# Designing an antibody Fv against a TusA family sulfurtransferase

The target is a bacterial sulfurtransferase of the TusA family.

Target sequence: MDLTNINPEQLLNTCGLTCPMPLLKTKKFLKGMKEGQILEIHGNDPGSKNDIPAWGNKNGNEFLGMSDIDDGVTRYFIKKG

Starting Fv, numbered sequentially along each chain: VH: QVQLQQSGAELVRPGTSVKISCKASGYYNTEPFSGWVKQRPGHGLEWIGDITDQSHYGNYNEKFKGKATLTADTSSSTAYMQLSSLTSEDSAVYFCATEWALDVYWGQGTTLTVSS VL: DIQMTQSSSSFSVSLGDRTTITCKASEDALKLVAWFQQKPGNAPRLLISGAKWWSTGVPSRFSGSGSGKDYTLSITSLQTEDVATYYCQQQYVELETFGGGTKLEIK

Predicted complex (target, then binder):
């Protein structure tokens, strides 16, 4: 998965929240985005590593990938369908 | 604290249209979100759809596509729902609701009566 | 679509008792389940989101739990102001459907 070619339009920080709240915020934020826009999500909840990818292809959306960065933070990328 | 005020009760004839308003006050957020719920007497809650000011088209329950049209006016902090081609089955209380900071705030409800 | 089933339409309970309201999803809702309280003549009020997280100002005698397809709302030490109809709602996928409601009555 090549995350270096992704240019997200929006960033959502969910650090400090635990399952399922990072996914809930992601879902609600994505509702307000336009088709084709990419949302970058940051979170430090281990349970979200399963939840966000599982949801990310629902409702016409496309989960583009994820990667770990410093301090236990994971980035997730979802394209609005 | 967020408060939602809906327009007043409507008594209308079948086949007409009605537009219900939902005005928000107390927002500290520039991204309002408004969802709409139908409740007929003796029935539960039924989700109609929702809209934000970042979207010109709402997310609709398929049952209400063609029946309901949701719009939002950020400058007046007001959301609208238009119901078209009214029948007696559209007689219900309609609620607007908004989500802010993981809480949900509801309007007081608007009673719609569709009568011959 | 995910259908939400509240198997009991009403309960009769005594003041001070504990009661549990259940909601079953037709598919895994990944804990994105909310609970609402509605008293006659009023709009619904959010009690619980994310299966177990309290909304602002909700008394601690309310608690939520569940995962997968099975979710519960518990009320301990029942008070008179808790007489209401309770609805679950799945928020995982569109359509964000409600359960049919469970009316709580005093014996």
């Amino acid at each position: 998965m090549d995350l270096t070619n992704i240019n997200p339009e929006q960033l959502l920080n969910t650090c400090g929240l635990t399952c399922p709240m990072p996914l809930l915020k992601t879902k609600k934020f994505l509702k307000g985005m336009k088709e084709g826009q990419i949302l970058e999500i940051h979170g430090n909840d281990p349970g979200s590593k399963n939840d966000i990818p599982a949801w990310g292809n629902k409702n016409g959306n496309e989960f583009l990938g994820m990667s770990d960065i410093d301090d236990g933070v994971t980035r997730y990328f979802i394209k609005k369908g | 604290q967020v408060q939602l005020q809906q327009s007043g009760a409507e008594l209308v004839r079948p086949g007409t249209s009605v537009k219900i308003s939902c005005k928000a006050s107390g927002y500290y957020n520039t991204e309002p979100f408004s969802g709409w719920v139908k409740q007929r007497p003796g029935h539960g809650l039924e989700w109609i759809g929702d809209i934000t000011d970042q979207s010109h088209y709402g997310n609709y329950n398929e049952k209400f596509k063609g029946k309901a049209t949701l719009t939002a006016d950020t400058s007046s902090s007001t959301a609208y729902m238009q119901l078209s081609s009214l029948t007696s089955e559209d007689s219900a209380v309609y609620f607007c609701a908004t989500e802010w900071a993981l809480d949900v705030y509801w309007g007081q409800g608007t009673t719609l009566t569709v009568s011959s | 679509d995910i259908q939400m089933t509240q198997s009991s339409s009403s309960f009769s309970v005594s003041l001070g008792d504990r009661t549990t309201i259940t909601c079953k999803a037709s598919e895994d809702a990944l804990k994105l389940v909310a609970w609402f309280q509605q008293k006659p003549g009023n709009a619904p009020r959010l009690l619980i989101s994310g299966a177990k997280w309290w909304s602002t100002g909700v008394p601690s005698r309310f608690s939520g739990s569940g995962s997968g397809k099975d979710y519960t709302l518990s009320i301990t030490s029942l008070q008179t102001e808790d007489v209401a109809t309770y609805y679950c709602q799945q928020q995982y996928v569109e359509l964000e459907t409600f359960g049919g409601g469970t009316k709580l009555e005093i014996k």

Every structure and outcome here is computed, and none rests on a binding experiment.

## Round 1: VH phenylalanine 33 to lysine, aspartate 50 to asparagine, leucine 102 to serine; VL serine 49 to histidine

VH Phe33 packs against target Lys31, with which VH Asp50 forms a salt bridge. VH Leu102 rests on target Met21 and Lys25, and VL Ser49 grazes target Met21 and Leu24. How does this more polar set fare?

Prediction: The modelled interaction gets far weaker, and no reliable pose emerges. Trading an acid and two hydrophobic groups for polar or positive ones probably suits this lysine-rich surface poorly.

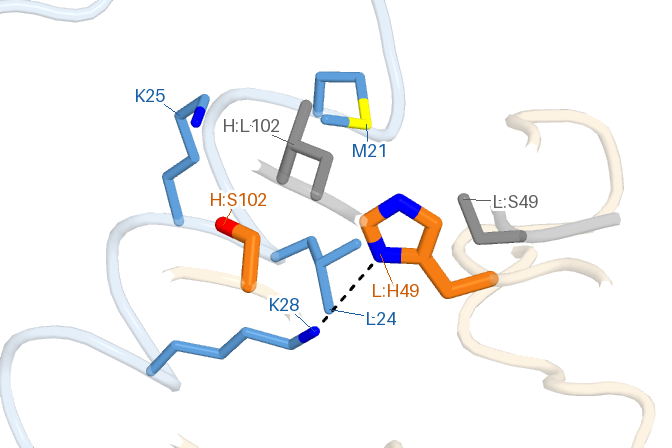
VH leucine 102 to serine and VL serine 49 to histidine near target Met21, Leu24, Lys25 and Lys28, with old side chains gray, new ones orange and target residues blue. These views use one predicted model apiece and draw its polar contacts as dashes; the text counts only contacts that most of the models share.

## Round 2: VH threonine 52, serine 55 and leucine 102 to tyrosine; VL tyrosine 92 to phenylalanine

VH Thr52 brushes target Lys31 and Gly32, VH Ser55 has no steady partner, and VH Leu102 covers target Met21 and Lys25. VL Tyr92 packs against target Trp55 and Lys58, its backbone hydrogen-bonding to the tryptophan. What do these rings bring?

Prediction: Predicted affinity decreases. VH Tyr52 reaches target Lys31, VH Tyr55 finds nothing, and VL Phe92 keeps the old contacts. VH Tyr102 hydrogen-bonds to target Lys25 but leaves Met21. No single culprit stands out.

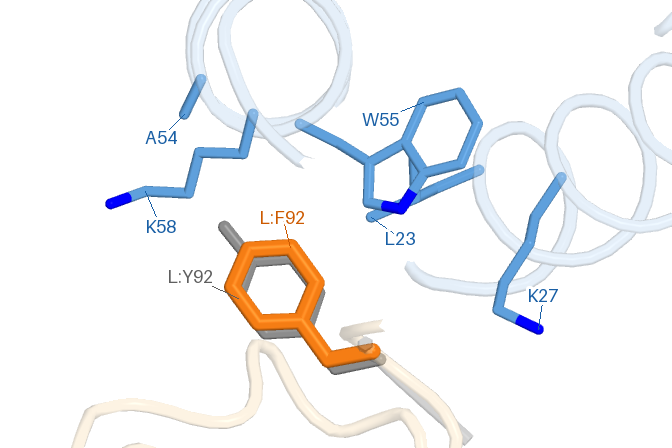
VL tyrosine 92 to phenylalanine beside target Leu23, Lys27, Trp55 and Lys58.

## Round 3: VH tyrosine 57 to isoleucine, leucine 102 to phenylalanine; VL tryptophan 53 to tyrosine

VH Tyr57 makes no lasting contact. VH Leu102 and VL Trp53 both lean on target Met21, and the leucine also on target Lys25. Does reshuffling the rings matter?

Prediction: The trio is predicted to strengthen binding and becomes the running best. VL Tyr53 stays on target Met21 and adds a hydrogen bond to target Thr18, a plausible source of the gain. VH Phe102 packs on target Lys25, while VH Ile57 remains free.

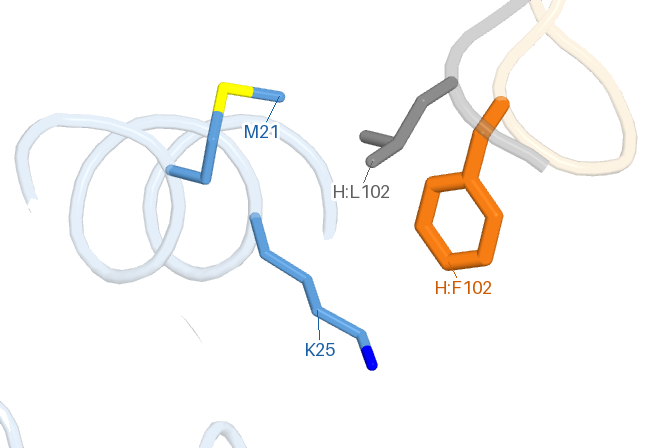
VH leucine 102 to phenylalanine beside target Met21 and Lys25.

## Round 4: VL tyrosine 53 to alanine

VL Tyr53 holds target Thr18 and Met21. Can a methyl group stand in?

Prediction: By the model, the Fv is far less likely to bind. Both contacts vanish, as does the salt bridge from VL Glu96 to target Lys31. This lone mutation suggests that the tyrosine steadies the interface beyond its own neighborhood.

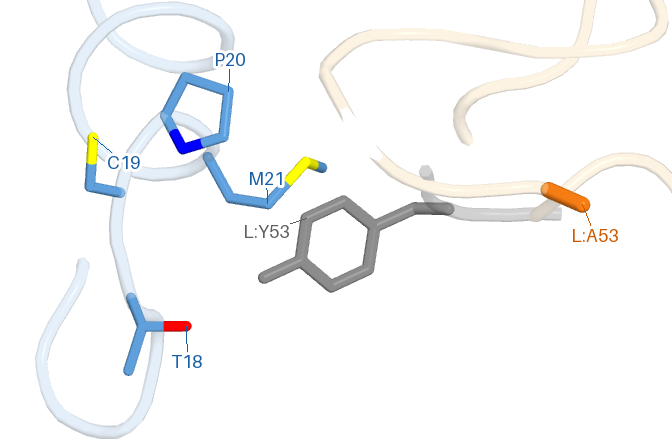
VL tyrosine 53 to alanine beside target Thr18, Cys19, Pro20 and Met21.

## Round 5: VH glutamate 31 to tyrosine; VL serine 49 to threonine, tyrosine 53 to proline

VH Glu31 skims target Gly32 and VL Ser49 skims target Leu24, while VL Tyr53 engages target Thr18 and Met21. What follows from this combination?

Prediction: Predicted affinity decreases sharply. VH Tyr31 and VL Pro53 have no steady partners, and VL Thr49 only grazes the target. VL Trp54 takes up target Met21, apparently without making up for the tyrosine.

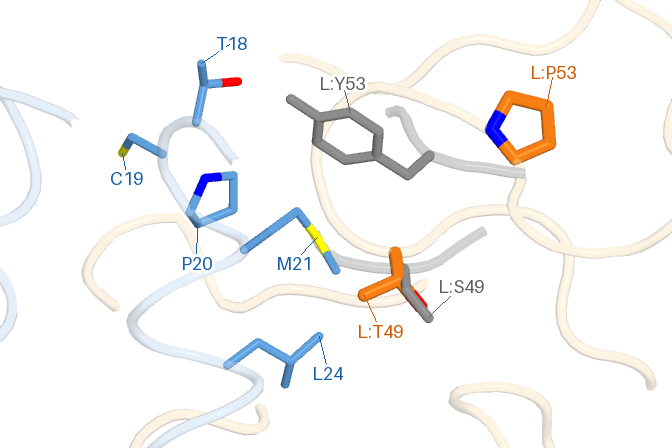
VL tyrosine 53 to proline and serine 49 to threonine near target Thr18, Pro20, Met21 and Leu24.

## Round 6: VL lysine 31 to arginine, leucine 32 to tyrosine, valine 93 to arginine

VL Lys31 touches target Pro20, VL Leu32 nestles among target Pro20, Leu23 and Leu24, and VL Val93 meets target Lys58. How do larger side chains do here?

Prediction: The modelled interaction gets much weaker, with no dependable pose. The tyrosine may crowd the hydrophobic patch, and VL Arg93 may repel nearby target lysines.

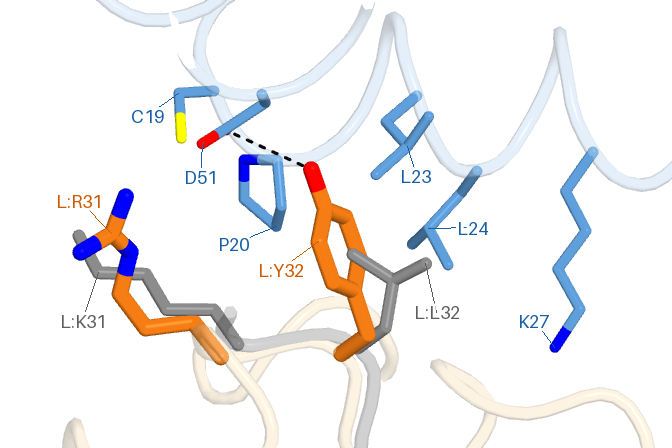
VL leucine 32 to tyrosine and lysine 31 to arginine near target Pro20, Leu23, Leu24 and Asp51.

## Round 7: VH tyrosine 28 to phenylalanine, threonine 52 to tyrosine, valine 104 to isoleucine; VL lysine 31 to asparagine

VH Tyr28 and Val104 have no steady target contact. VH Thr52 just reaches target Lys31, and VL Lys31 lies against target Pro20. Which way does this set go?

Prediction: Predicted affinity increases, and all four carry forward. VH Tyr52 packs on target Lys31 and Gly32 and hydrogen-bonds to the backbone of target Lys28. VH Ser55 now bonds to the target Gly32 backbone, and VH Ile57 meets target Met33 and Lys34. This engagement of CDR-H2 probably outweighs lost packing by VH Phe33 and VL Glu94, although the same tyrosine was part of round 2's setback. VL Asn31 keeps target Pro20, and the other two stay free.

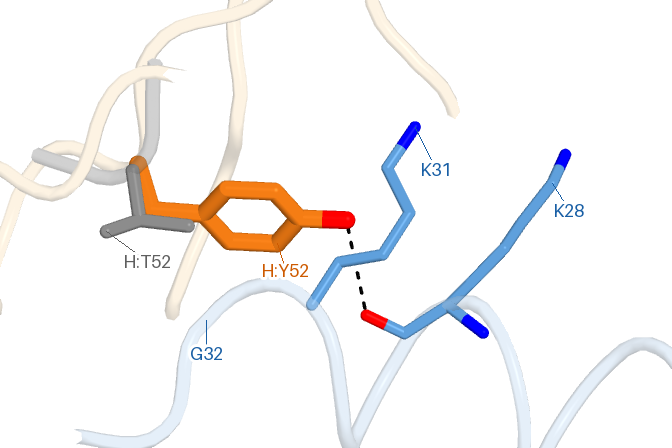
VH threonine 52 to tyrosine beside target Lys28, Lys31 and Gly32, with the old binder laid onto the new pose.

## Round 8: VH serine 55 and isoleucine 57 to glutamine

VH Ser55 bonds to the target Gly32 backbone, and VH Ile57 packs against target Met33 and Lys34. What happens with two long amides?

Prediction: The pair is predicted to weaken binding. Neither glutamine holds a contact, and VH Asn59 and VL Glu94 lose interactions with target Lys31. Flexible polar chains seem to fit this edge less well.

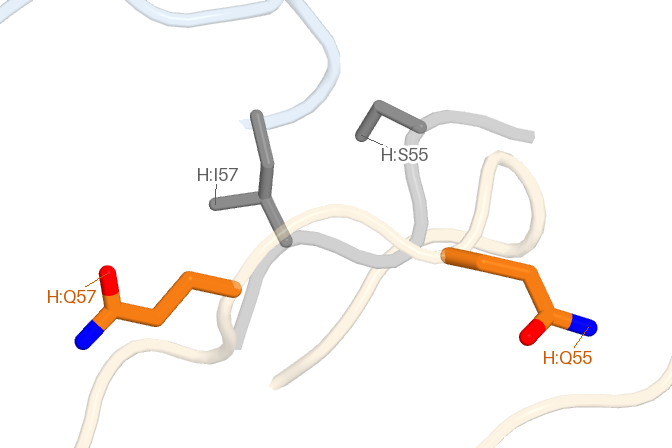
VH isoleucine 57 and serine 55 to glutamine, with the old binder laid onto the new pose and no target residue close enough to draw.

## Round 9: VH aspartate 50 to serine, isoleucine 57 to leucine

VH Asp50 pairs with target Lys31, and VH Ile57 lies on target Met33 and Lys34. Are these substitutes interchangeable with the originals?

Prediction: Modelled binding falls steeply. Neither new residue engages, and VH Tyr52, Ser55 and Asn59 lose contacts too. The salt bridge probably anchors this loop, though the leucine may share responsibility.

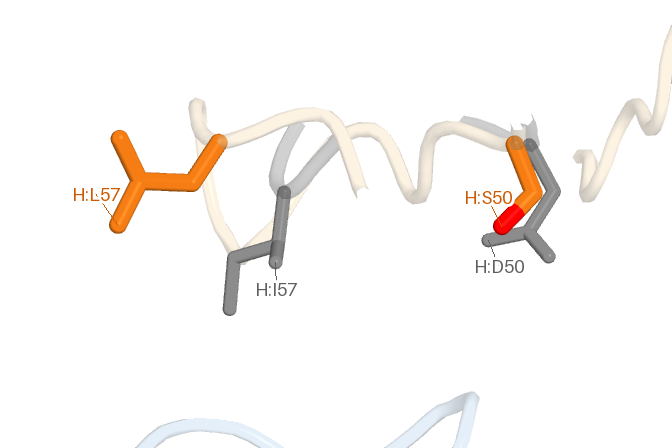
VH isoleucine 57 to leucine and aspartate 50 to serine, with the old binder laid onto the new pose and no target residue near enough to show.

## Round 10: VL leucine 32 to threonine, glycine 50 to proline, tyrosine 92 to phenylalanine, glutamate 94 to leucine

VL Leu32 covers target Pro20, Leu23 and Leu24, and VL Gly50 grazes target Pro20 and Met21. VL Tyr92 contacts target Leu23, Trp55 and Lys58, while VL Glu94 salt-bridges target Lys31. How does the interface respond?

Prediction: The Fv is much less likely to bind, by the model. VL Thr32 retains only target Leu24, which VL Pro50 also meets. VL Phe92 keeps its contacts, and VL Leu94 shifts to target Asn59. VH Glu99 and Phe102 lose their packing, suggesting that changes at the hydrophobic patch unsettle both chains.

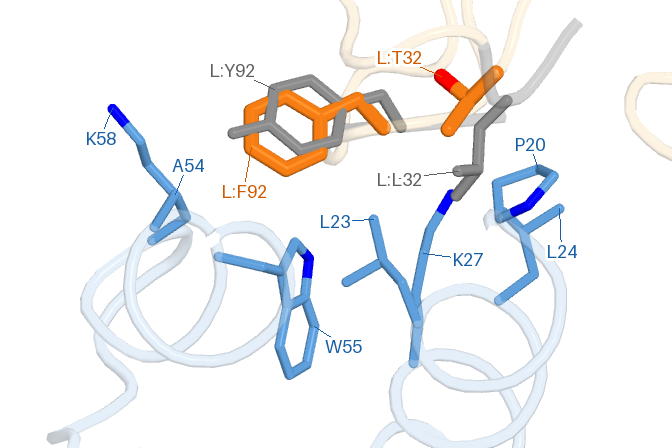
VL tyrosine 92 to phenylalanine and leucine 32 to threonine near target Pro20, Leu23, Leu24 and Trp55.

## Round 11: VL valine 93 to serine

VL Val93 lightly touches target Lys27, Lys58 and Asn59. What does a small hydroxyl side chain do?

Prediction: The modelled interaction gets stronger, giving a new running best. The VL Ser93 backbone hydrogen-bonds to target Lys27, and VH Phe33 gains target Lys28, although VL Tyr92 loses target Leu23 and VL Glu94 its salt bridge. Since the new bond uses the backbone, serine probably helps indirectly, by letting the loop settle.

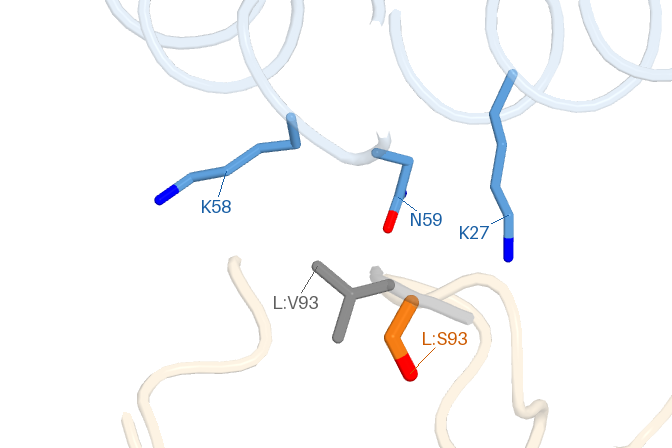
VL valine 93 to serine beside target Lys27, Lys58 and Asn59.

## Round 12: VH aspartate 50 to asparagine; VL glycine 50 to aspartate, serine 93 to alanine

VH Asp50 pairs with target Lys31, VL Gly50 skims target Pro20 and Met21, and VL Ser93 bonds to target Lys27. Can an acid be traded between the chains?

Prediction: Predicted affinity decreases greatly, and the model finds no trustworthy pose. A likely reason is that charge leaves a lysine partner and arrives beside hydrophobic residues.

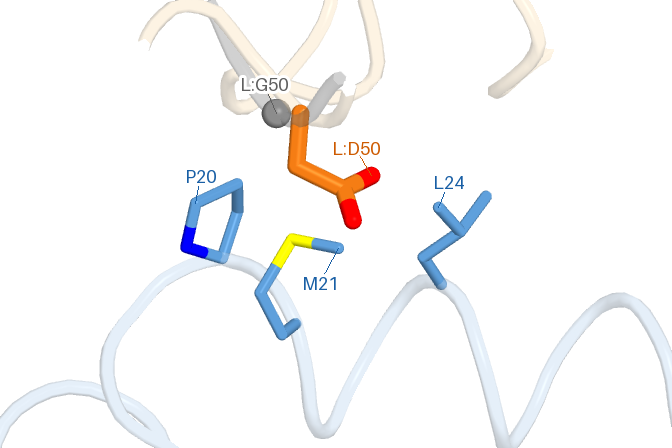
VL glycine 50 to aspartate near target Pro20, Met21 and Leu24, with the variant laid onto the earlier design's pose.

## Round 13: VL tyrosine 92 to phenylalanine, glutamate 94 to threonine

VL Tyr92 sits against target Trp55 and Lys58, and VL Glu94 now only brushes target Asn59. What comes of shedding a hydroxyl and a charge?

Prediction: These mutations are predicted to strengthen binding, and both join the running best. VL Phe92 keeps its contacts and adds a backbone hydrogen bond to target Asn59, while the VL Thr94 backbone bonds to target Lys31 and Asn59. VL Leu30 gains target Ala54 and Trp55, and VH Glu31 gains target Phe29. CDR-L3 seems to seat more closely, though the credit cannot be divided.

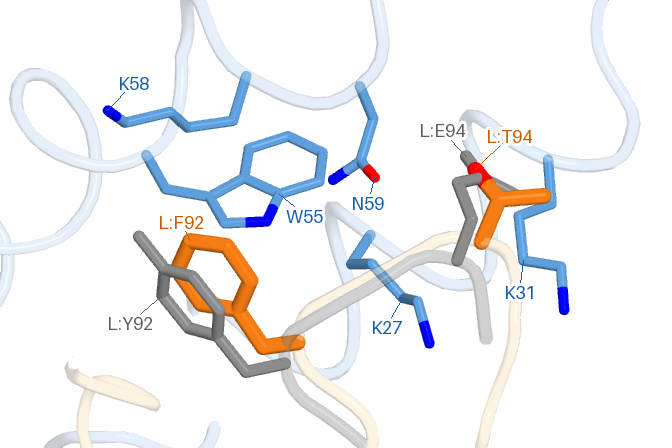
VL tyrosine 92 to phenylalanine and glutamate 94 to threonine near target Lys31, Trp55, Lys58 and Asn59.

## Round 14: VL serine 93 and glutamate 96 to aspartate

VL Ser93 bonds to target Lys27, and VL Glu96 bridges target Lys27 and Lys31. How do two short acids compare?

Prediction: Predicted affinity is about unchanged, so the running best stands. VL Asp93 keeps the backbone bond, but the shorter VL Asp96 reaches only target Lys27, and a few other contacts lapse. The extra negative charge may offset those losses.

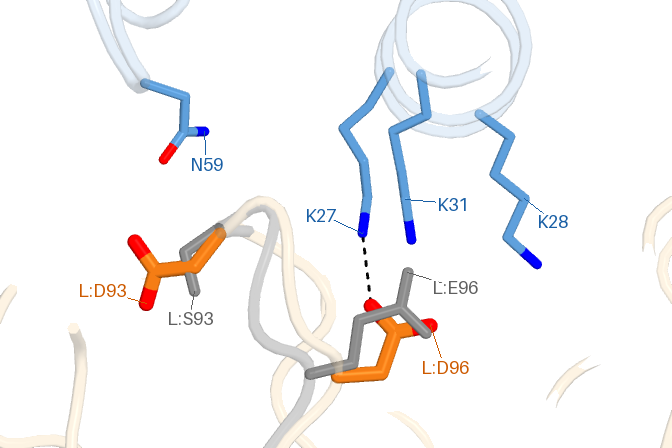
VL glutamate 96 and serine 93 to aspartate near target Lys27, Lys28, Lys31 and Asn59.

## Round 15: VH phenylalanine 33 to glutamine, asparagine 59 to lysine; VL phenylalanine 92 to leucine, serine 93 to asparagine

VH Phe33 packs on target Lys28, and VH Asn59 holds target Lys31. VL Phe92 contacts target Trp55, Lys58 and Asn59, and VL Ser93 bonds to target Lys27. Where does this set land?

Prediction: The modelled interaction gets far weaker. VH Gln33 and VL Asn93 merely graze the target, and VL Leu92 keeps only target Trp55. VH Lys59 disengages, perhaps repelled by target Lys31. The lost rings probably offered broader surfaces for lysine chains to lie on.

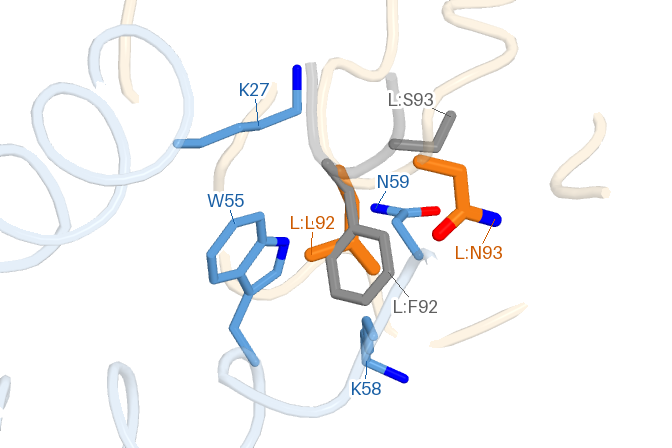
VL phenylalanine 92 to leucine and serine 93 to asparagine near target Lys27, Trp55, Lys58 and Asn59.

## Round 16: VL serine 93 to threonine

VL Ser93 bonds through its backbone to target Lys27. Does an added methyl group register?

Prediction: Modelled binding holds roughly level, and serine stays. VL Thr93 preserves the bond, while VL Leu30 loses target Ala54. Threonine is shaped like the earlier valine, so polarity may matter more here than branching.

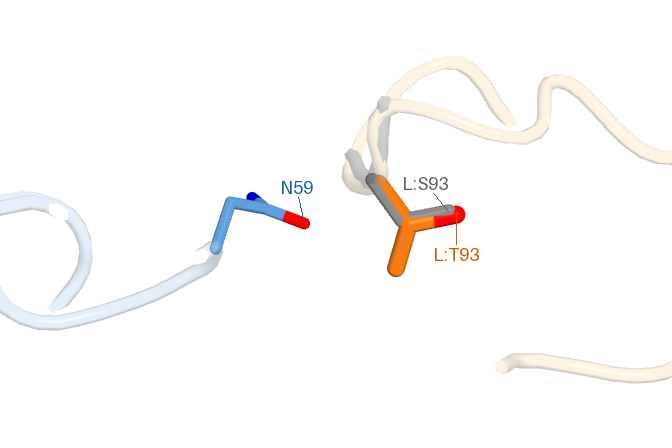
VL serine 93 to threonine beside target Asn59.

## Round 17: VH asparagine 59 to tyrosine; VL serine 93 to tryptophan, glutamate 96 to aspartate

VH Asn59 packs on target Lys31 and bonds to its backbone. VL Ser93 bonds to target Lys27, and VL Glu96 pairs with both lysines. What is the net effect?

Prediction: The Fv is less likely to bind, by the model. Both rings keep the old contacts, with VH Tyr59 adding target Lys80 and VL Trp93 adding target Lys58 and Asn59. However, VL Asp96 misses target Lys31, and VH Phe33, Tyr52 and Ile57 each lose a contact. The added bulk may displace the heavy chain.

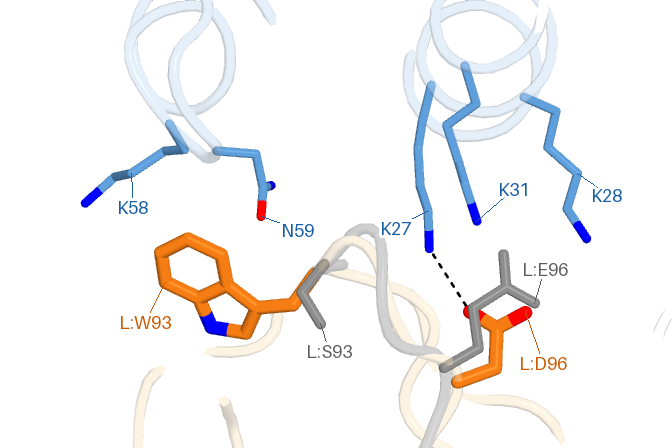
VL serine 93 to tryptophan and glutamate 96 to aspartate near target Lys27, Lys31, Lys58 and Asn59.

## What this target wants from a binder

The best design comes from round 13 and combines the mutations of rounds 3, 7, 11 and 13. It has a confidently modelled interface and is predicted to bind far better than the starting Fv.

Final design: VH: QVQLQQSGAELVRPGTSVKISCKASGYFNTEPFSGWVKQRPGHGLEWIGDIYDQSHIGNYNEKFKGKATLTADTSSSTAYMQLSSLTSEDSAVYFCATEWAFDIYWGQGTTLTVSS VL: DIQMTQSSSSFSVSLGDRTTITCKASEDALNLVAWFQQKPGNAPRLLISGAKYWSTGVPSRFSGSGSGKDYTLSITSLQTEDVATYYCQQQFSTLETFGGGTKLEIK

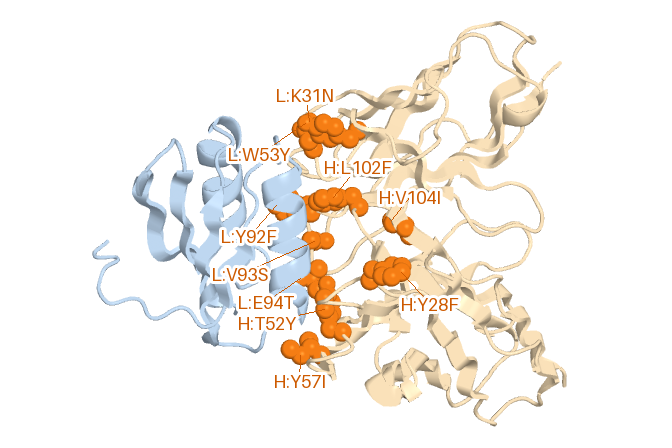
The whole final complex, with the target pale blue, the binder pale orange and side chains that differ from the start as orange spheres.

The predictions favor acids facing the target's helical lysines: VH Asp50 for target Lys31, VH Glu99 for target Lys28, and VL Glu96 for target Lys27 and Lys31. Around target Pro20, Met21, Leu23 and Leu24 they favor hydrophobic cover from VL Leu32, VH Phe102 and VL Tyr53, which also hydrogen-bonds to target Thr18 and Cys19. Only VL 53 and 93 were changed alone, so the other preferences are less certain.

In CDR-H2, the favored arrangement has VH Tyr52, Ser55 and Asn59 bonding to the target backbone, with VH Ile57 on target Met33 and Lys34. In CDR-L3, it has VL Phe92 against target Trp55 and Lys58, followed by small polar residues at VL 93 and 94 whose backbones bond to target Lys27, Lys31 and Asn59.

The predictions disfavor losing the ring at VL 53, neutralizing VH Asp50, replacing VL Leu32 or Gly50, and adding positive charge near the target's lysines. New contacts from bulky side chains bring no expected gain when established ones are lost in exchange.